Fitting a helical minibinder to the cellobiose-specific IIB component

This site asks a binder to cover exposed hydrophobic side chains while also satisfying the backbone groups, hydroxyls and amides between them, with positive charges waiting at the edges. The target is the cellobiose-specific IIB component of a PTS system from the Terrabacteria group, and the binder is a 92-residue minibinder. All structures and binding outcomes here are computed, and none is measured.

Target sequence: MKIMLVCNAGVSTSIVVKKMQDFAAKQNIEATIEAVPTADAINRTADWDVILLGPQVAFYLDRYKEAVNNQKPVAAINTRDYGMANGEAILNIAIKLIENFGK

Starting binder sequence: GEFDFSLANSDSEIVRLAFIKGKDILEDYEESEDEEVREHFAKVLLELSRVFLDESDDAERKEIKKAIRAIYEFFEDEDNEDAAEEFLELIR

Folding the sequences together gives this model.
């Protein structure tokens, strides 16, 4: 599965991505996880199965849902999960969003 | 006040996260020219500060309050008195 994290670039987003990748590897889940800056992300939605917005960019939620024409899940990351870099919680939410989409 | 990055290498993950995320969001705030976007960054940072205080033990909280004090001083220097007051209340 392919997961895009939309954010501003920075060390803190890299930590979230690494925590998600580590948990995916530990669970033998095949996942491609990439942090993409807001400047680029809106034009790259086609390549991804789920789009997660960091809290700093959560106000773009409706724009991203429109950009994907509601053909894939878009959600904002919970501020506590983001702040604590809870890669397990964030990855599990992404999986549930993909599994529940289109049903 | 100057944001002290030496604490980004703390042995405590929560302390490291507080300083790293504080820095990243303050840079986003500083680089933005849109007042509504700036206000949103300040609100996110305040919410994160509350999360870090809530998740920390007594020793970690001491260091997290240093990060919050630096954030308070940043908003004073920006003449954003409303934001500055909110962060000051967290460290009183």
């Amino acid at each position: 599965m392919k997961i895009m994290l939309v954010c501003n670039a920075g060390v803190s987003t890299s930590i979230v991505v690494k925590k998600m990748q580590d948990f995916a590897a530990k669970q033998n889940i095949e996942a491609t996880i990439e942090a993409v800056p807001t400047a680029d992300a809106i034009n790259r939605t086609a390549d991804w199965d789920v789009i997660l917005l960091g809290p700093q960019v959560a106000f773009y939620l409706d724009r991203y849902k429109e950009a994907v024409n509601n053909q894939k899940p878009v959600a904002a990351i919970n501020t506590r999960d983001y702040g604590m870099a809870n890669g397990e919680a964030i990855l599990n939410i992404a999986i549930k969003l993909i599994e529940n989409f289109g049903k | 006040g100057e944001f002290d990055f030496s604490l980004a290498n703390s042995d405590s993950e929560i302390v490291r996260l507080a300083f790293i995320k504080g820095k990243d969001i303050l840079e986003d705030y500083e680089e933005s020219e849109d007042e509504e976007v700036r206000e949103h960054f300040a609100k996110v940072l305040l919410e994160l500060s509350r999360v870090f205080l809530d998740e920390s033990d007594d020793a970690e909280r001491k260091e997290i309050k240093k990060a919050i004090r630096a954030i308070y001083e940043f908003f004073e220097d920006e003449d954003n008195e409303d934001a500055a007051e909110e962060f000051l209340e967290l460290i009183r």

The binder meets the target with two helices. On helix 1, I14, L17 and I20 cover a patch formed by target V11, I15, M84 and A85, while D24 hydrogen-bonds to target V11 and S12, and E13 pairs with target K19. Helix 2 runs from target F59 past P55 and Q56 to T79 and M84, and its D54 and E55 form salt bridges with target R80. Each mutant is made from, and compared with, the parent sequence, meaning the best design so far.

For the V51I mutant, we'd expect binding to be stronger than the starting design's. On helix 2, V51 rests against target R80 and M84. Isoleucine keeps both and also reaches target T79, although binder E47 loses its hydrogen bond to that threonine. The extra carbon probably fills a small gap while preserving the branched shape. This mutant becomes the parent sequence.

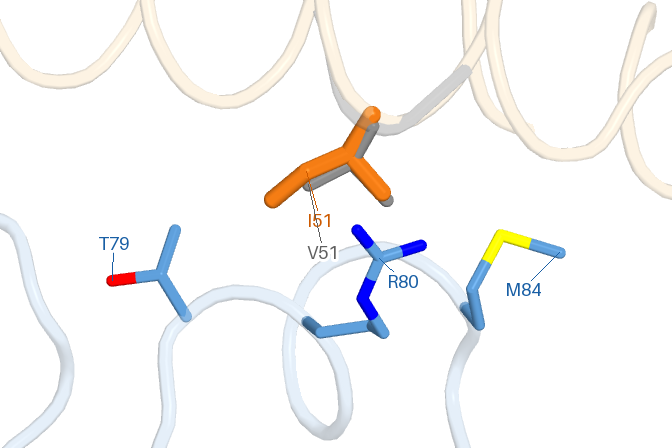
V51I beside target T79, R80 and M84, with the old side chain in gray, the new one in orange and target residues in blue. Only one of the repeated predictions is pictured each time, with dashes for its possible hydrogen bonds; a bond that most other predictions lack is treated as absent in the text.

Together, L17V, E47L and F52L seem to diminish predicted affinity sharply. In the parent sequence, L17 lies against target I15, M84 and A85, E47 against target T79, and F52 against target G83 and M84. The mutant cannot be placed reliably on the target, so there are no new contacts to read. Shrinking both side chains near M84 may undermine that patch, but the edits cannot be separated. None is kept.

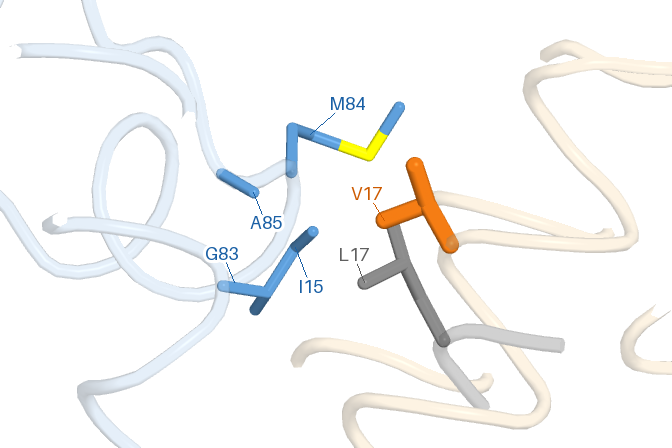
The L17V edit with target I15, G83, M84 and A85.

Modelled affinity after D24M and E55R stands far below that of the parent sequence. D24 hydrogen-bonds to the backbone and side chain of target S12, whereas methionine merely leans on it. E55R replaces a salt bridge to target R80 with a nearby positive charge and gives up contact with target M84. Binder L17 and I20 also lose some packing. Either edit could plausibly do harm, since each removes a well-matched carboxylate, and both are dropped.

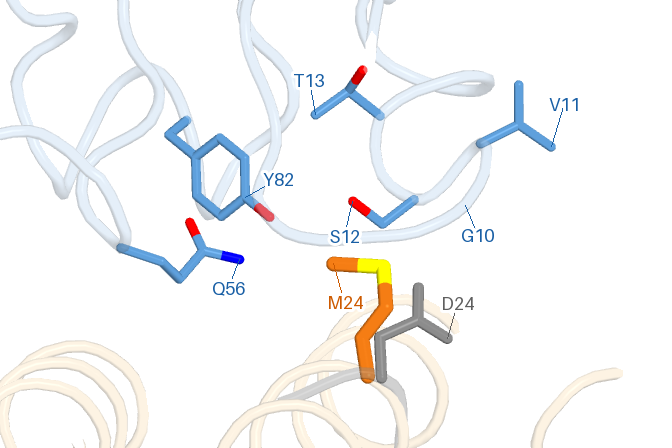
D24M among target G10, V11, S12 and T13, with Q56 and Y82 also drawn.

Here's what K21R does to this binder: it keeps computed affinity about the same. From helix 1, K21 touches target S12, Y82 and G83 and hydrogen-bonds to the Y82 backbone. Arginine adds hydrogen bonds to S12 and the G83 backbone. These may only repay the cost of taking a larger charged group out of water. The parent sequence keeps its lysine.

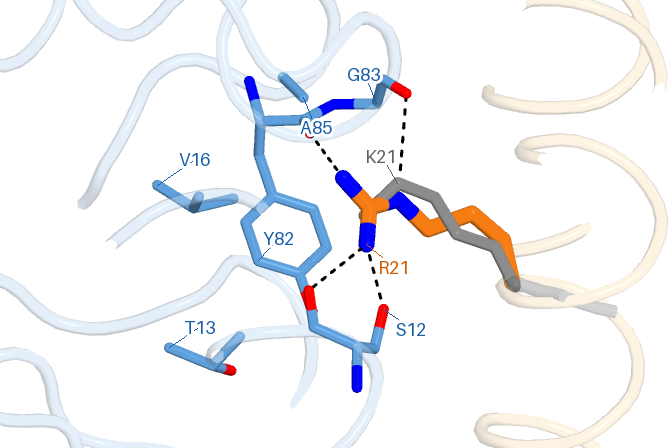
K21R and its target neighbors, including S12, Y82 and G83.

For the D28L mutant, we'd expect binding to be much weaker than the parent sequence's. D28, on helix 1, hydrogen-bonds to target N8. Leucine still touches N8 but cannot make that bond, and binder I25 and V44 both come away from target Q56. Its branched end may fit poorly here, leaving nothing to compensate for the lost bond. The edit is discarded.

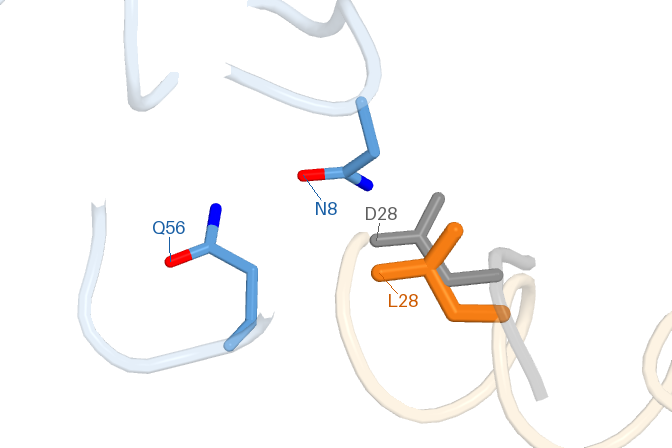
D28L next to target N8 and Q56.

The pair I14W and I20Q seems to diminish modelled affinity greatly. Tryptophan touches target M84 as I14 does, but binder I51 and F52 lose that methionine, and D54 loses its salt bridge to target R80. Glutamine retains only V11 of the target V11, S12 and I15 surface that I20 covers. The bulky ring may displace helix 2, and the amide may suit a largely nonpolar patch poorly. Neither edit goes forward.

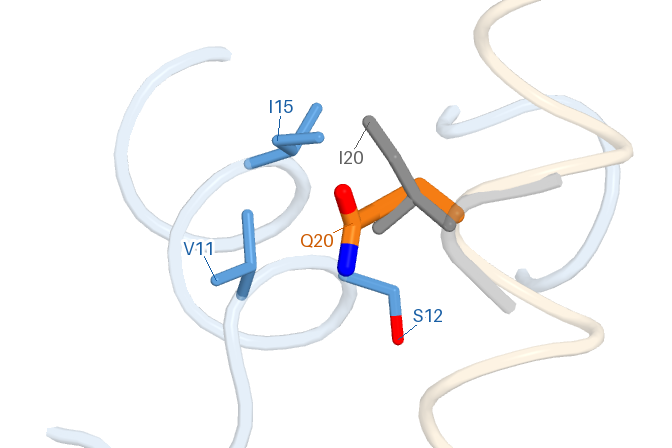
I20Q facing target V11, S12 and I15.

Predicted affinity after I25M, D28F and F52H stands far below that of the parent sequence. The binder settles in a different pose. Positions 25 and 28 leave target Q56 and N8, with F28 now lying on target M84 and M25 just grazing it. H52 has no stable contact in place of the phenylalanine's hold on target G83 and M84. Such a rearrangement cannot be assigned to one edit, and the set is rejected.

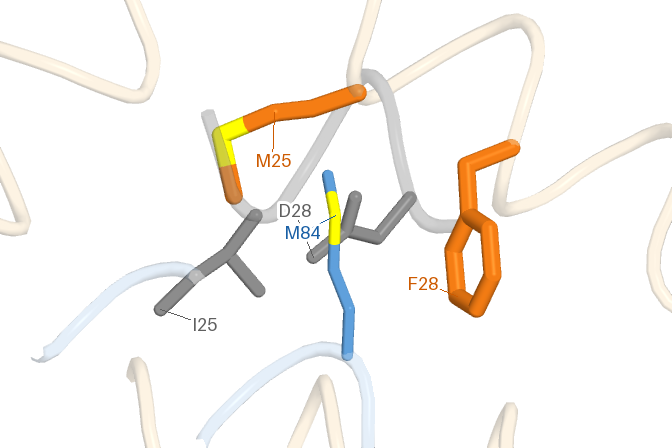
D28F and I25M near target M84, with the old binder laid onto the new pose.

Here's what V37L does: it leaves expected affinity essentially unchanged. V37, on helix 2, touches target F59, and leucine extends to target Y60 as well. Meanwhile binder V44 loses contact with target Q56, so gain and loss may cancel. Valine stays in the parent sequence.

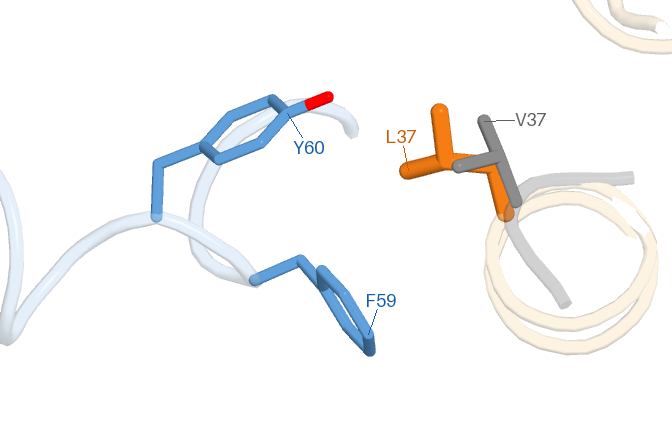
V37L alongside target F59 and Y60.

For the mutant with L17W, K21F and E47V, we'd expect binding to be far weaker than the parent sequence's. Each new side chain touches the same target residues as the old one. However, F21 cannot donate the lysine's hydrogen bond to the target Y82 backbone, binder V44 leaves target Q56, and binder D54 separates from target R80. Large rings on helix 1 might prop the interface apart, though their effect is not isolated from E47V. The parent sequence is retained.

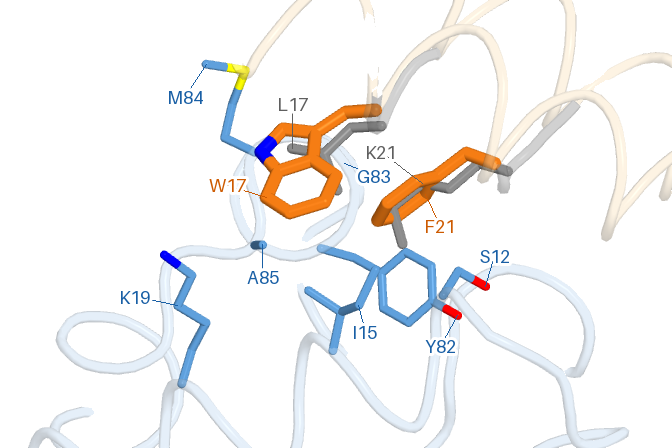
K21F and L17W with target S12, I15, Y82, G83, M84 and A85.

Combining I51Y with D54N seems to diminish computed affinity severely. Tyrosine hydrogen-bonds to target R80 and still lies against R80 and M84, but lacks the isoleucine's contact with target T79. Neutral N54 forfeits the salt bridge to R80 and finds no lasting partner, and binder V44 loses target Q56. The new hydrogen bond is probably poor compensation for a charge pair and close packing. Both edits are set aside.

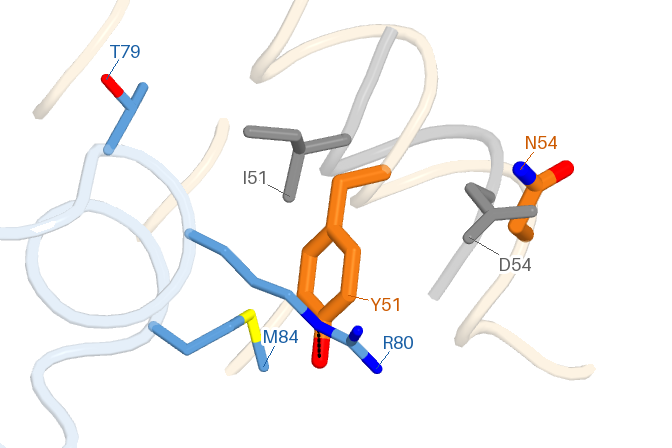
I51Y and D54N beside target T79, R80 and M84.

Modelled affinity after L17V and D28S stands below that of the parent sequence. Serine preserves the hydrogen bond to target N8, although binder I25 slips off target Q56. Valine falls short of target I15, M84 and A85 and only brushes G83. That lost hydrophobic cover looks the likelier cause, but the pair does not establish it. Neither edit is adopted.

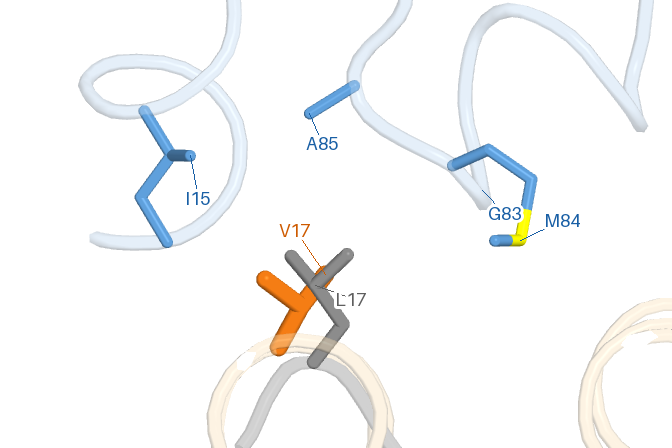
L17V shown against target I15, G83, M84 and A85.

Here's what E13K and E47D do to this binder: they lower predicted affinity by a wide margin. E13 forms a salt bridge with target K19, and E47 rests on target T79. No dependable pose emerges for the mutant. In the old arrangement, lysine would face a like charge and aspartate would have less reach toward T79, but those explanations rest on chemistry alone. Both glutamates stay.

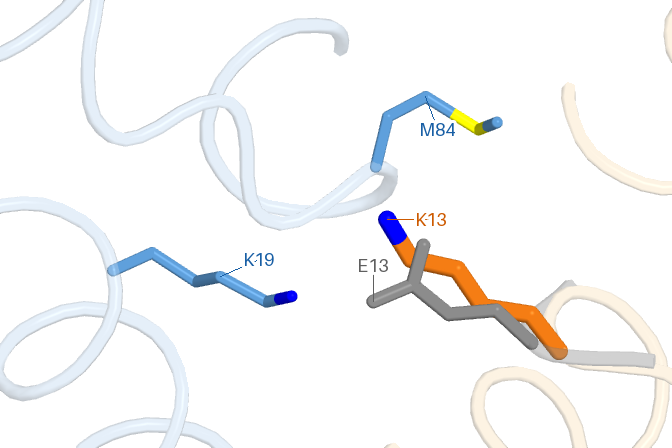
E13K with target K19 and M84.

For the F52A mutant, we'd expect binding to be weaker than the parent sequence's. The ring on helix 2 covers target G83 and M84, while alanine makes no persistent contact. Nothing else is lost, which suggests that the ring's own packing matters. Glycine has no side chain, so a partner often needs some bulk to reach it. F52 is kept.

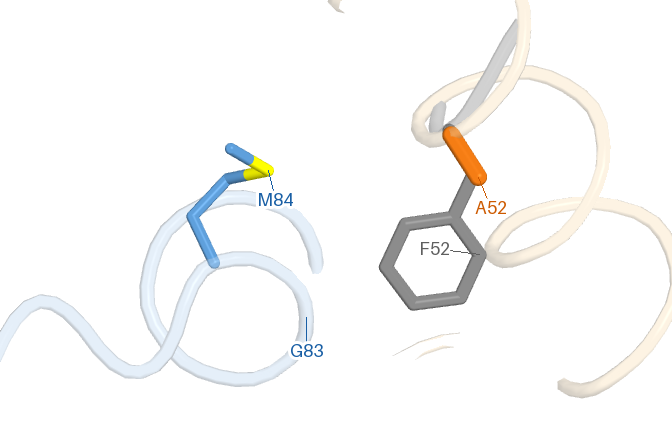
F52A opposite target G83 and M84.

Together, D28M, V37R and L48M seem to enhance predicted affinity. M28 gives up the hydrogen bond to target N8 but lies along both N8 and Q56, as binder I25 leaves Q56. R37 rests on target F59 and Y60 and hydrogen-bonds to Y60, despite the like charge of target R63 nearby. M48, on helix 2, adds target G83 to the leucine's contacts with T79 and Y82. Binder F41 also gains target F59, and E47 recovers its hydrogen bond to T79.

Flexible, unbranched methionine may fit at position 28 where leucine does not, though the accompanying edits could instead be covering a cost there. The credit belongs to the combination, which becomes the parent sequence.

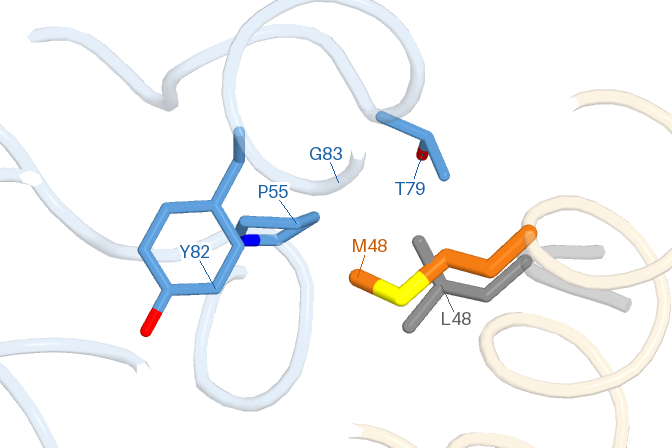
L48M among target P55, T79, Y82 and G83.

Computed affinity after K21N and D54E stands above that of the parent sequence. Asparagine only skims target S12, Y82 and G83 and loses the lysine's backbone hydrogen bond. E54 keeps the salt bridge to target R80, and binder I25 returns to target Q56. These contacts do not clearly explain the gain. Glutamate may reach R80 more comfortably, or removing lysine may spare the cost of partly burying a charge. Both edits enter the parent sequence.

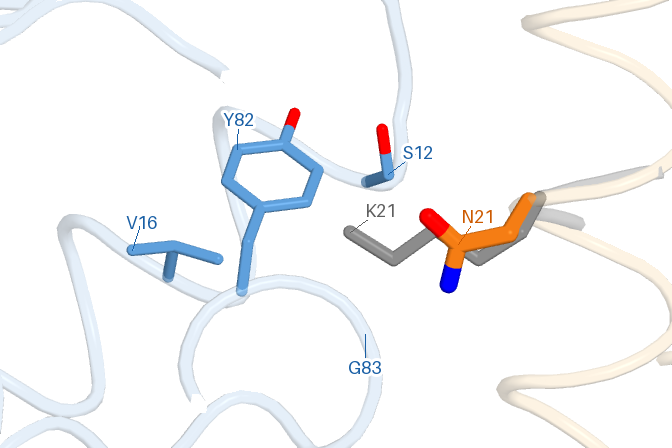
K21N near target S12, V16, Y82 and G83.

Here's what F52Y, E81L and E86K do: they keep modelled affinity roughly where it is. Tyrosine preserves the ring's packing against target G83 and M84 and adds a hydrogen bond to the G83 backbone, perhaps just replacing one made with water. Binder positions 81 and 86 lie on helix 4 and have no stable target contact before or after. The parent sequence is unchanged.

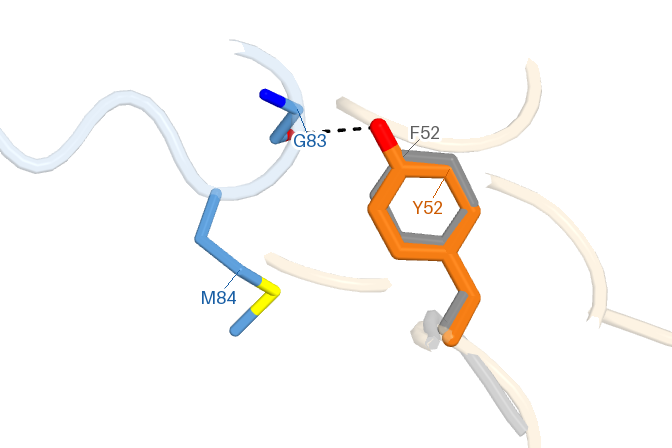
F52Y beside target G83 and M84.

For the F41I mutant, we'd expect binding to be on par with the parent sequence's. F41, on helix 2, lies against target Q56 and F59, which isoleucine scarcely reaches. Binder M28 spreads onto target V57 and F59, and N21 gains a hydrogen bond to the target G83 backbone, while I25 loses target Q56 and M48 loses target Y82. These adjustments may make up for the missing ring. The edit is not carried forward.

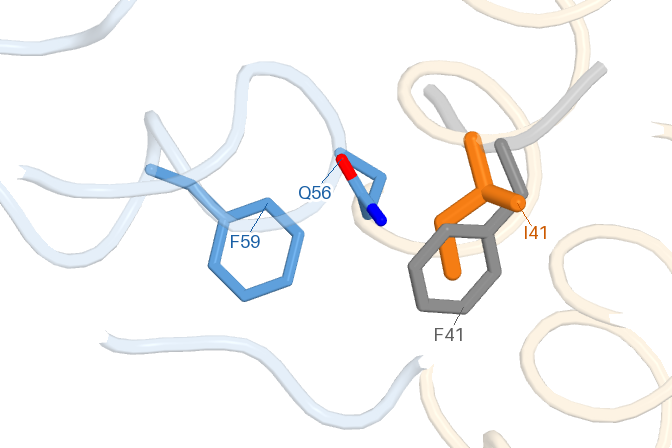
F41I with target Q56 and F59.

The best design overall carries K21N, D28M, V37R, L48M, V51I and D54E. It is predicted to bind far better than the start, and its interface is modelled with confidence.

Final binder sequence: GEFDFSLANSDSEIVRLAFINGKDILEMYEESEDEERREHFAKVLLEMSRIFLEESDDAERKEIKKAIRAIYEFFEDEDNEDAAEEFLELIR

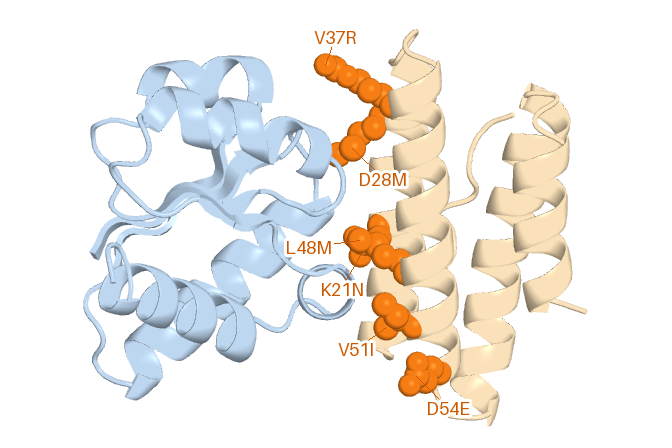
The whole final complex, with the target in pale blue, the binder in pale orange and side chains that differ from the start as orange spheres.

The predictions favor a binder that surrounds target M84 and its neighbors with closely fitted hydrophobic side chains: I14, L17 and I20 on helix 1, and M48, I51 and an aromatic residue at 52 on helix 2. The evidence is most direct for isoleucine over valine at 51 and phenylalanine over alanine at 52, since those edits are tested alone. Around this patch they favor acids, with D24 hydrogen-bonding to target V11 and S12, E13 facing target K19, and E54 and E55 facing target R80, although that support comes from combined edits.

Toward target N8, Q56, F59 and Y60, the long, flexible M28 and R37 are favored as a set with M48. Binder H40 and V44 contact target P55 and Q56 but remain untested, and position 41 accepts isoleucine as well as phenylalanine. Position 21 tolerates arginine and, alongside E54, does well as asparagine. The predictions argue against leucine at 28 and against combinations that shorten L17, make I20 polar, put large rings on the contact face of helix 1, or neutralize or reverse the acids at 13, 24, 54 and 55. An added hydrogen bond does not by itself promise higher predicted affinity here, and side-chain fit and matching charge appear to be the better guides.